Student: The target is the FecR C-terminal domain-containing protein from Bacteroidota, possibly just one domain of it.

Target sequence: MPEPMALPTGQPQTLVFDHTPVVAVFKKLEAAYGIVINYDVDLLTGCELTAEFGSESLFEKLDLICRATESHYEVIDAQIVIYSKGCR

Starting binder sequence: GFEEIVADFQELFAALDELKQQFAAATDKAKAARKILKELKKLLKRLKKVNKKIKKAKVSRKKRREMKSMHDDFKTQLLAFGAQQKRVVRAAQ

Tutor: Every structure and binding outcome here is computed, and none is measured.

Student: Lys75, in the binder's third helix, rests against the target's Phe59 and Val75. Is Lys75 to Ile expected to increase affinity?

Tutor: No, a decrease is expected. Ile touches the same residues and some packing appears nearby, but binder Lys68 loses its salt bridge to target Glu60, and binder Leu79 loses contact with target Val75. Ile branches close to the backbone, which may fit awkwardly at this point in the helix. The starting design remains the parent sequence, the one we edit and compare against.

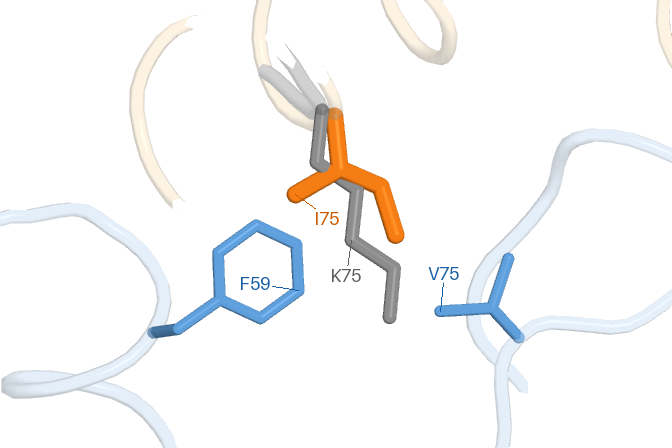
Binder Lys75 to Ile beside target Phe59 and Val75, with the old side chain gray, the new one orange and target residues blue. Dashes in these pictures mark polar contacts in a single prediction; the description keeps to bonds found in a majority of the models.

Student: Ala80, in the same helix, only grazes the target's Tyr33, Gly34 and Ile35. If the binder carried Ala80 to Trp, would binding get stronger?

Tutor: No, it is predicted to weaken greatly, and no reliable bound arrangement emerges. There is probably too little room for the large indole ring against that stretch of the target. We keep Ala.

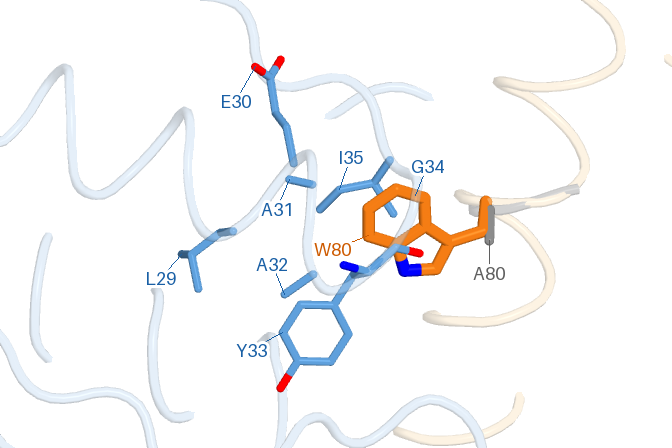
Ala80 to Trp, laid onto the parent's pose, with target residues Leu29 through Ile35.

Student: Lys58 sits in a binder loop and has no lasting contact with the target. Is binding diminished in the Lys58 to Ala variant?

Tutor: Yes, predicted binding is diminished, so Lys stays. Ala makes no lasting contact either, and the contacts leave the drop unexplained.

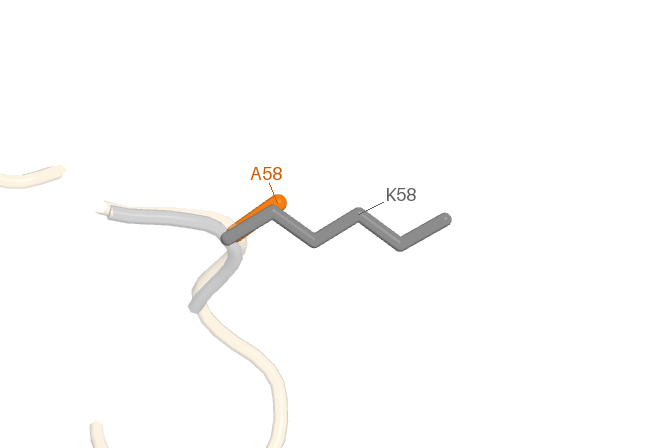
Lys58 to Ala, with no target residue close enough to be drawn.

Student: Gly82, in the binder's third helix, just brushes target Ala78. What is the verdict on Gly82 to Ala?

Tutor: Beneficial, by prediction. Ala82 itself still only brushes Ala78, but Leu44 in the binder's second helix now packs against that target residue. Ala favors a helix much more than flexible Gly does, so it may steady the binding surface. This design becomes the parent sequence.

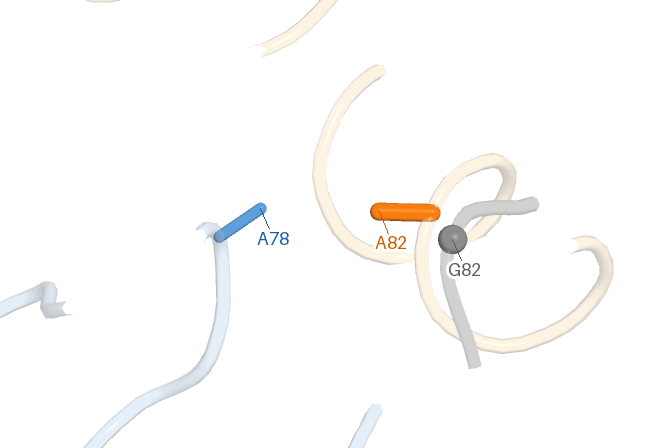
Gly82 to Ala next to target Ala78.

Student: Back at binder Ala80, with its faint contact to target Tyr33, Gly34 and Ile35, does Ala80 to Ile make the binder stickier?

Tutor: No, far less sticky in the model, which cannot place the binder with confidence. Ile is smaller than Trp, but its branched hydrocarbon may still crowd the target here. Ala stays.

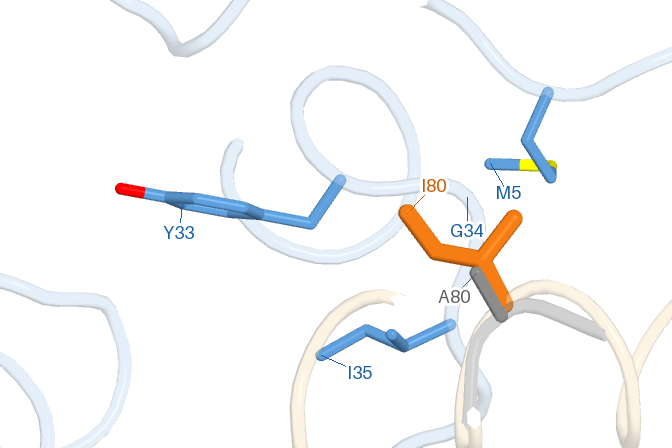
Ala80 to Ile, laid onto the parent's pose, near target Met5, Tyr33, Gly34 and Ile35.

Student: Phe23, in the binder's first helix, has no steady contact with the target. Could Phe23 to Leu boost binding?

Tutor: No, predicted binding stays about level, and the replacement is not kept. Leu also stays off the interface. Elsewhere a salt bridge between binder Lys86 and target Asp77 disappears, apparently at little cost.

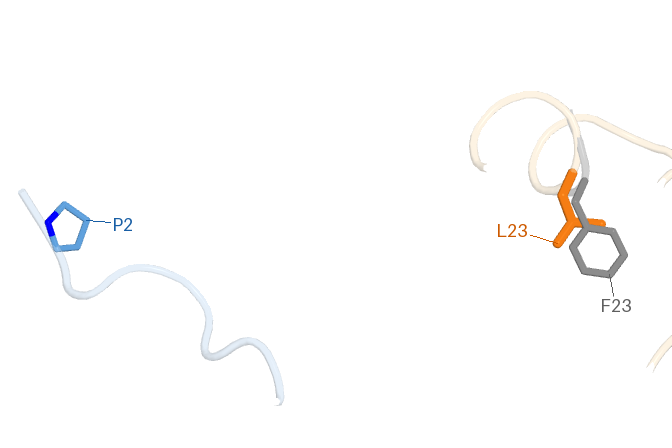
Phe23 to Leu, with target Pro2.

Student: Lys41, in the binder's second helix, lies against target Asp77 and forms a salt bridge with it. Is Lys41 to Arg expected to raise affinity?

Tutor: No, essentially no change is expected. Arg keeps the salt bridge, though not the packing. The positive charge seems to be what counts, and either residue supplies it. We keep Lys.

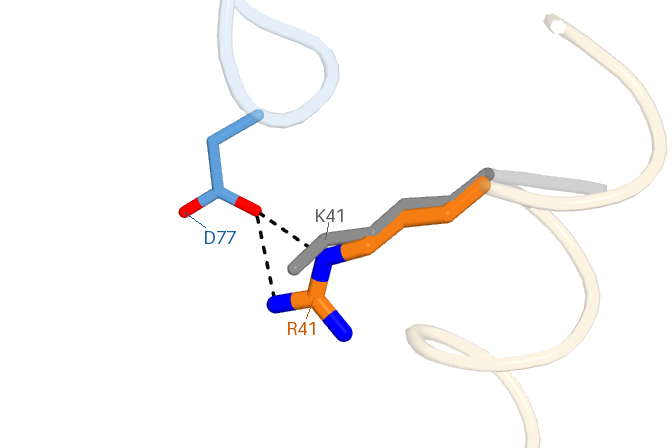
Lys41 to Arg beside target Asp77.

Student: Asp72, in the binder's third helix, hydrogen-bonds to target Ser57 and packs against Ser57 and Phe59. It also sits near the like charge of target Glu60. With Asp72 to Gln, would binding get stronger?

Tutor: No, modelled binding weakens sharply, with no trustworthy pose left. Gln removes the like charge, but it is also longer and hydrogen-bonds differently. The short Asp probably meets Ser57 with a geometry worth more than any repulsion costs, and it stays.

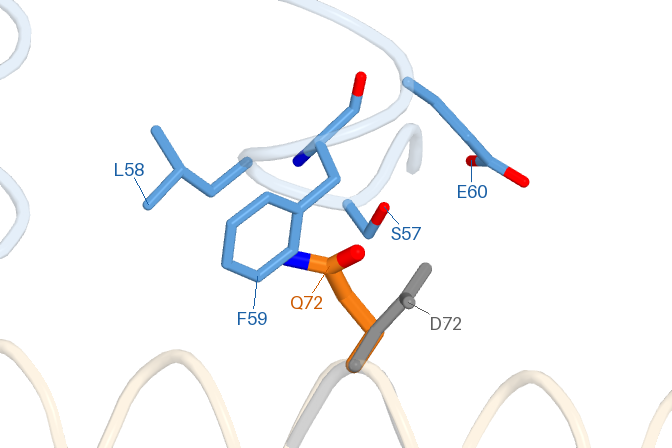
Asp72 to Gln, laid onto the parent's pose, with target Ser57, Leu58, Phe59 and Glu60.

Student: Binder Gln77 is in that helix too, without any persistent target contact. Is binding diminished by Gln77 to Leu?

Tutor: Yes, greatly diminished in the prediction, and the complex no longer has a dependable arrangement. The parent's contacts do not account for this. A new hydrophobic side chain might change how the helix sits, but that is a guess. We keep Gln.

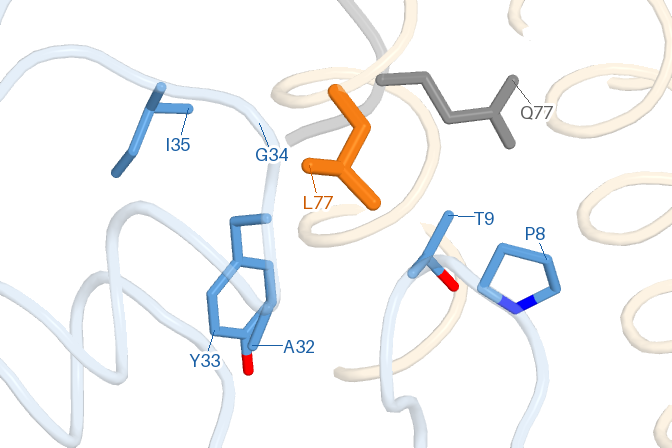
Gln77 to Leu, with target Pro8, Thr9 and Ala32 through Ile35.

Student: And the verdict on Ala80 to Tyr, where the binder's methyl group skims target Tyr33, Gly34 and Ile35?

Tutor: Strongly detrimental, as computed, again without a credible pose. Tyr offers a hydroxyl, but on a bulky ring. Together with Trp and Ile, it suggests that space is tight, so Ala remains.

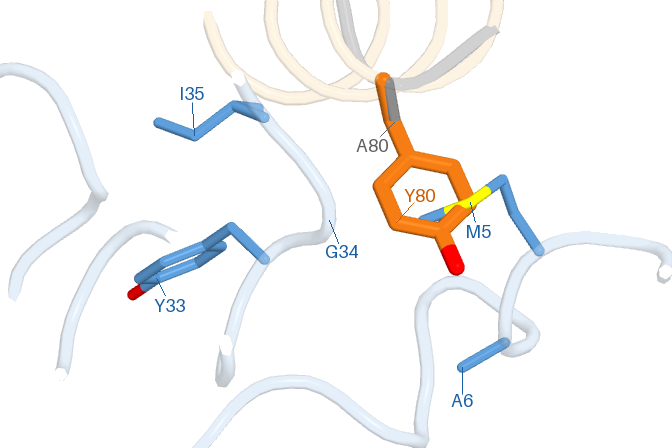
Ala80 to Tyr, laid onto the parent's pose, near target Met5, Ala6, Tyr33, Gly34 and Ile35.

Student: Leu79, in the binder's third helix, nestles among the target's Phe59, Val75, Ala78 and Ile80. Does Leu79 to Gly make the binder stickier?

Tutor: No, it is predicted to be much less sticky, and no convincing complex forms. Gly has no side chain to cover that hydrophobic patch, and it can loosen the helix as well. Both effects may contribute. Leu stays.

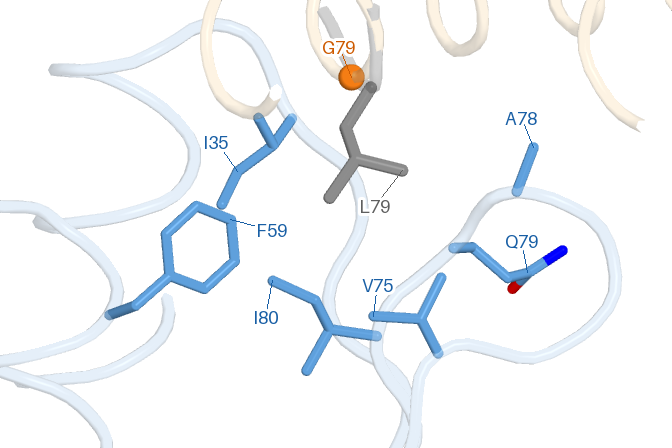
Leu79 to Gly, laid onto the parent's pose, among target Ile35, Phe59, Val75, Ala78, Gln79 and Ile80.

Student: Binder Lys75 still lies on target Phe59 and Val75. Could Lys75 to Leu boost binding?

Tutor: Yes, the prediction is that it does. Leu packs against Phe59 alone. Binder Leu79 also loses touch with target Val75, and binder Lys41 stops packing against target Asp77 while keeping its salt bridge, so the gain does not come from extra contacts. Leu plausibly gives Phe59 an uncharged, nonpolar partner while suiting a helix better than Ile does, although Ile was tried before Ala82 was present. The parent sequence now carries Leu75 and Ala82.

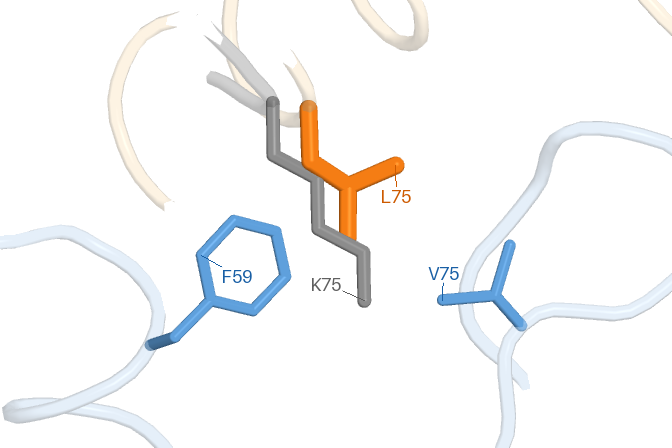
Lys75 to Leu beside target Phe59 and Val75.

Student: In this parent sequence, binder Lys41 has just its salt bridge to target Asp77. Is Lys41 to Arg expected to increase affinity now?

Tutor: No, again no real change is expected. Arg forms the same salt bridge, which supports the idea that the two positive side chains are interchangeable here. Lys is retained.

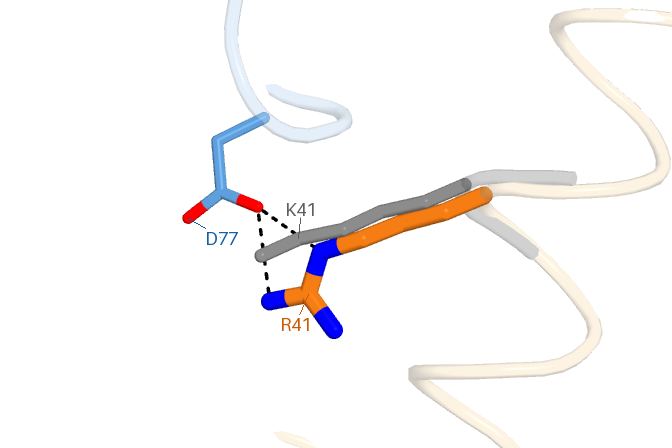
Lys41 to Arg in the Leu75 parent sequence, with target Asp77.

Student: If the binder carried Ala80 to Thr, at that glancing contact with target Tyr33, Gly34 and Ile35, would binding get stronger?

Tutor: No, predicted binding stays about the same. Thr hydrogen-bonds to the backbone of Tyr33, and it seems small enough to fit where Ile, Tyr and Trp do not. The new bond may only repay the cost of taking those polar groups away from water. Ala stays.

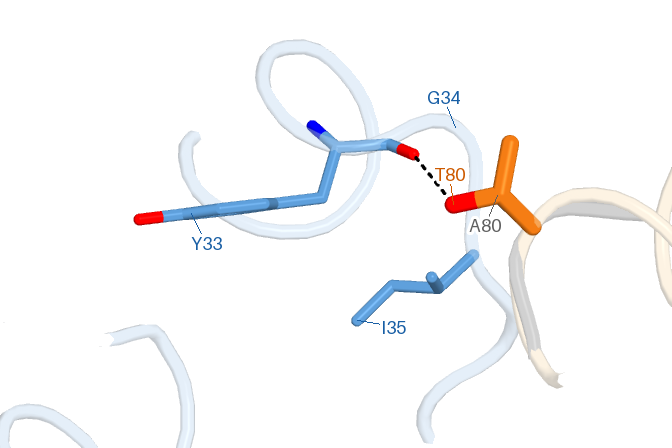
Ala80 to Thr beside target Tyr33, Gly34 and Ile35.

Student: Binder Phe23 still makes no regular contact with the target. Is binding diminished in the Phe23 to Tyr variant?

Tutor: No, it is computed to be about the same. Tyr, like Leu, finds no steady partner on the target, so this position probably has little say in binding. We keep Phe.

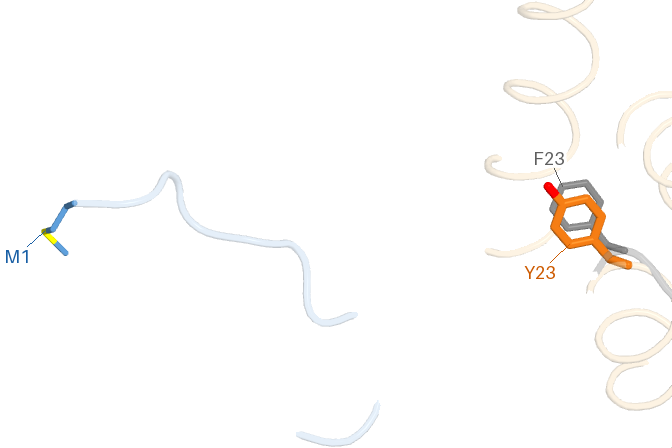
Phe23 to Tyr, with target Met1.

Student: Leu44, in the binder's second helix, packs against target Val75 and Ala78. What is the verdict on Leu44 to Met?

Tutor: Neutral, as modelled. Met only grazes Val75 and gives up the contact with Ala78. That so little changes suggests this packing plays a supporting role. The parent sequence keeps Leu.

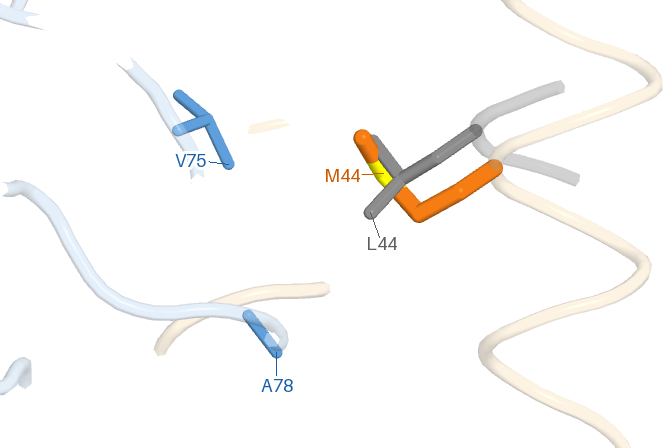
Leu44 to Met near target Val75 and Ala78.

Student: Binder Leu79 now rests on target Phe59, Ala78 and Ile80. Does Leu79 to Val make the binder stickier?

Tutor: No, about equally sticky by prediction. Val keeps the contact with Ile80 and picks up target Ile35, but leaves Phe59 and Ala78. Meanwhile the binder's Leu75, Leu78 and Lys41 gain packing against the target's Val75, Ala78 and Asp77, respectively. Neighbors appear to compensate for a smaller hydrophobic side chain, though not for the bare backbone of Gly. Leu stays.

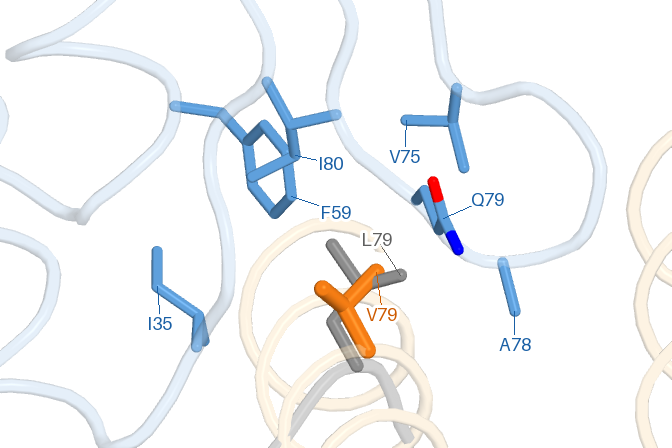
Leu79 to Val among target Ile35, Phe59, Val75, Ala78, Gln79 and Ile80.

Student: Which design comes out best overall?

Tutor: The one with Gly82 to Ala and Lys75 to Leu. It is predicted to bind far better than the starting design, and its interface is modelled with confidence.

Final binder sequence: GFEEIVADFQELFAALDELKQQFAAATDKAKAARKILKELKKLLKRLKKVNKKIKKAKVSRKKRREMKSMHDDFLTQLLAFAAQQKRVVRAAQ

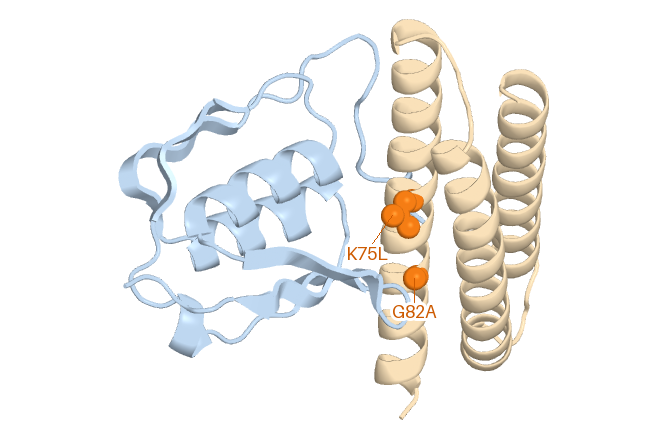
The whole final complex, with the target pale blue, the binder pale orange and the side chains that differ from the start as orange spheres.

Student: So what does this target want from a binder?

Tutor: The predictions favor a steady helix laid across the hydrophobic patch formed by target Phe59, Val75, Ala78 and Ile80. Binder position 79 needs a nonpolar side chain there, with Leu or Val serving. Position 75 does best with Leu against Phe59, and position 82 prefers Ala to Gly. Binder Leu44 adds support, and Met can stand in for it.

Around that patch, the predictions favor Asp at binder position 72 to hydrogen-bond with target Ser57, and they accept Lys or Arg at 41 to pair with target Asp77. Position 80 should stay small, Ala or Thr. Binder Lys68, Thr76, Ala83 and Lys86 meet target Glu60, Tyr33, Ile35 and the Asp77 backbone, respectively, but no replacement tests them.

The replacements to avoid, going by the predictions, are Trp, Tyr or Ile at binder position 80, Gly at 79, Gln at 72 and Ile at 75. Leu at 77 and Ala at 58 are also disfavored, even though the original Gln and Lys have no steady contact with the target.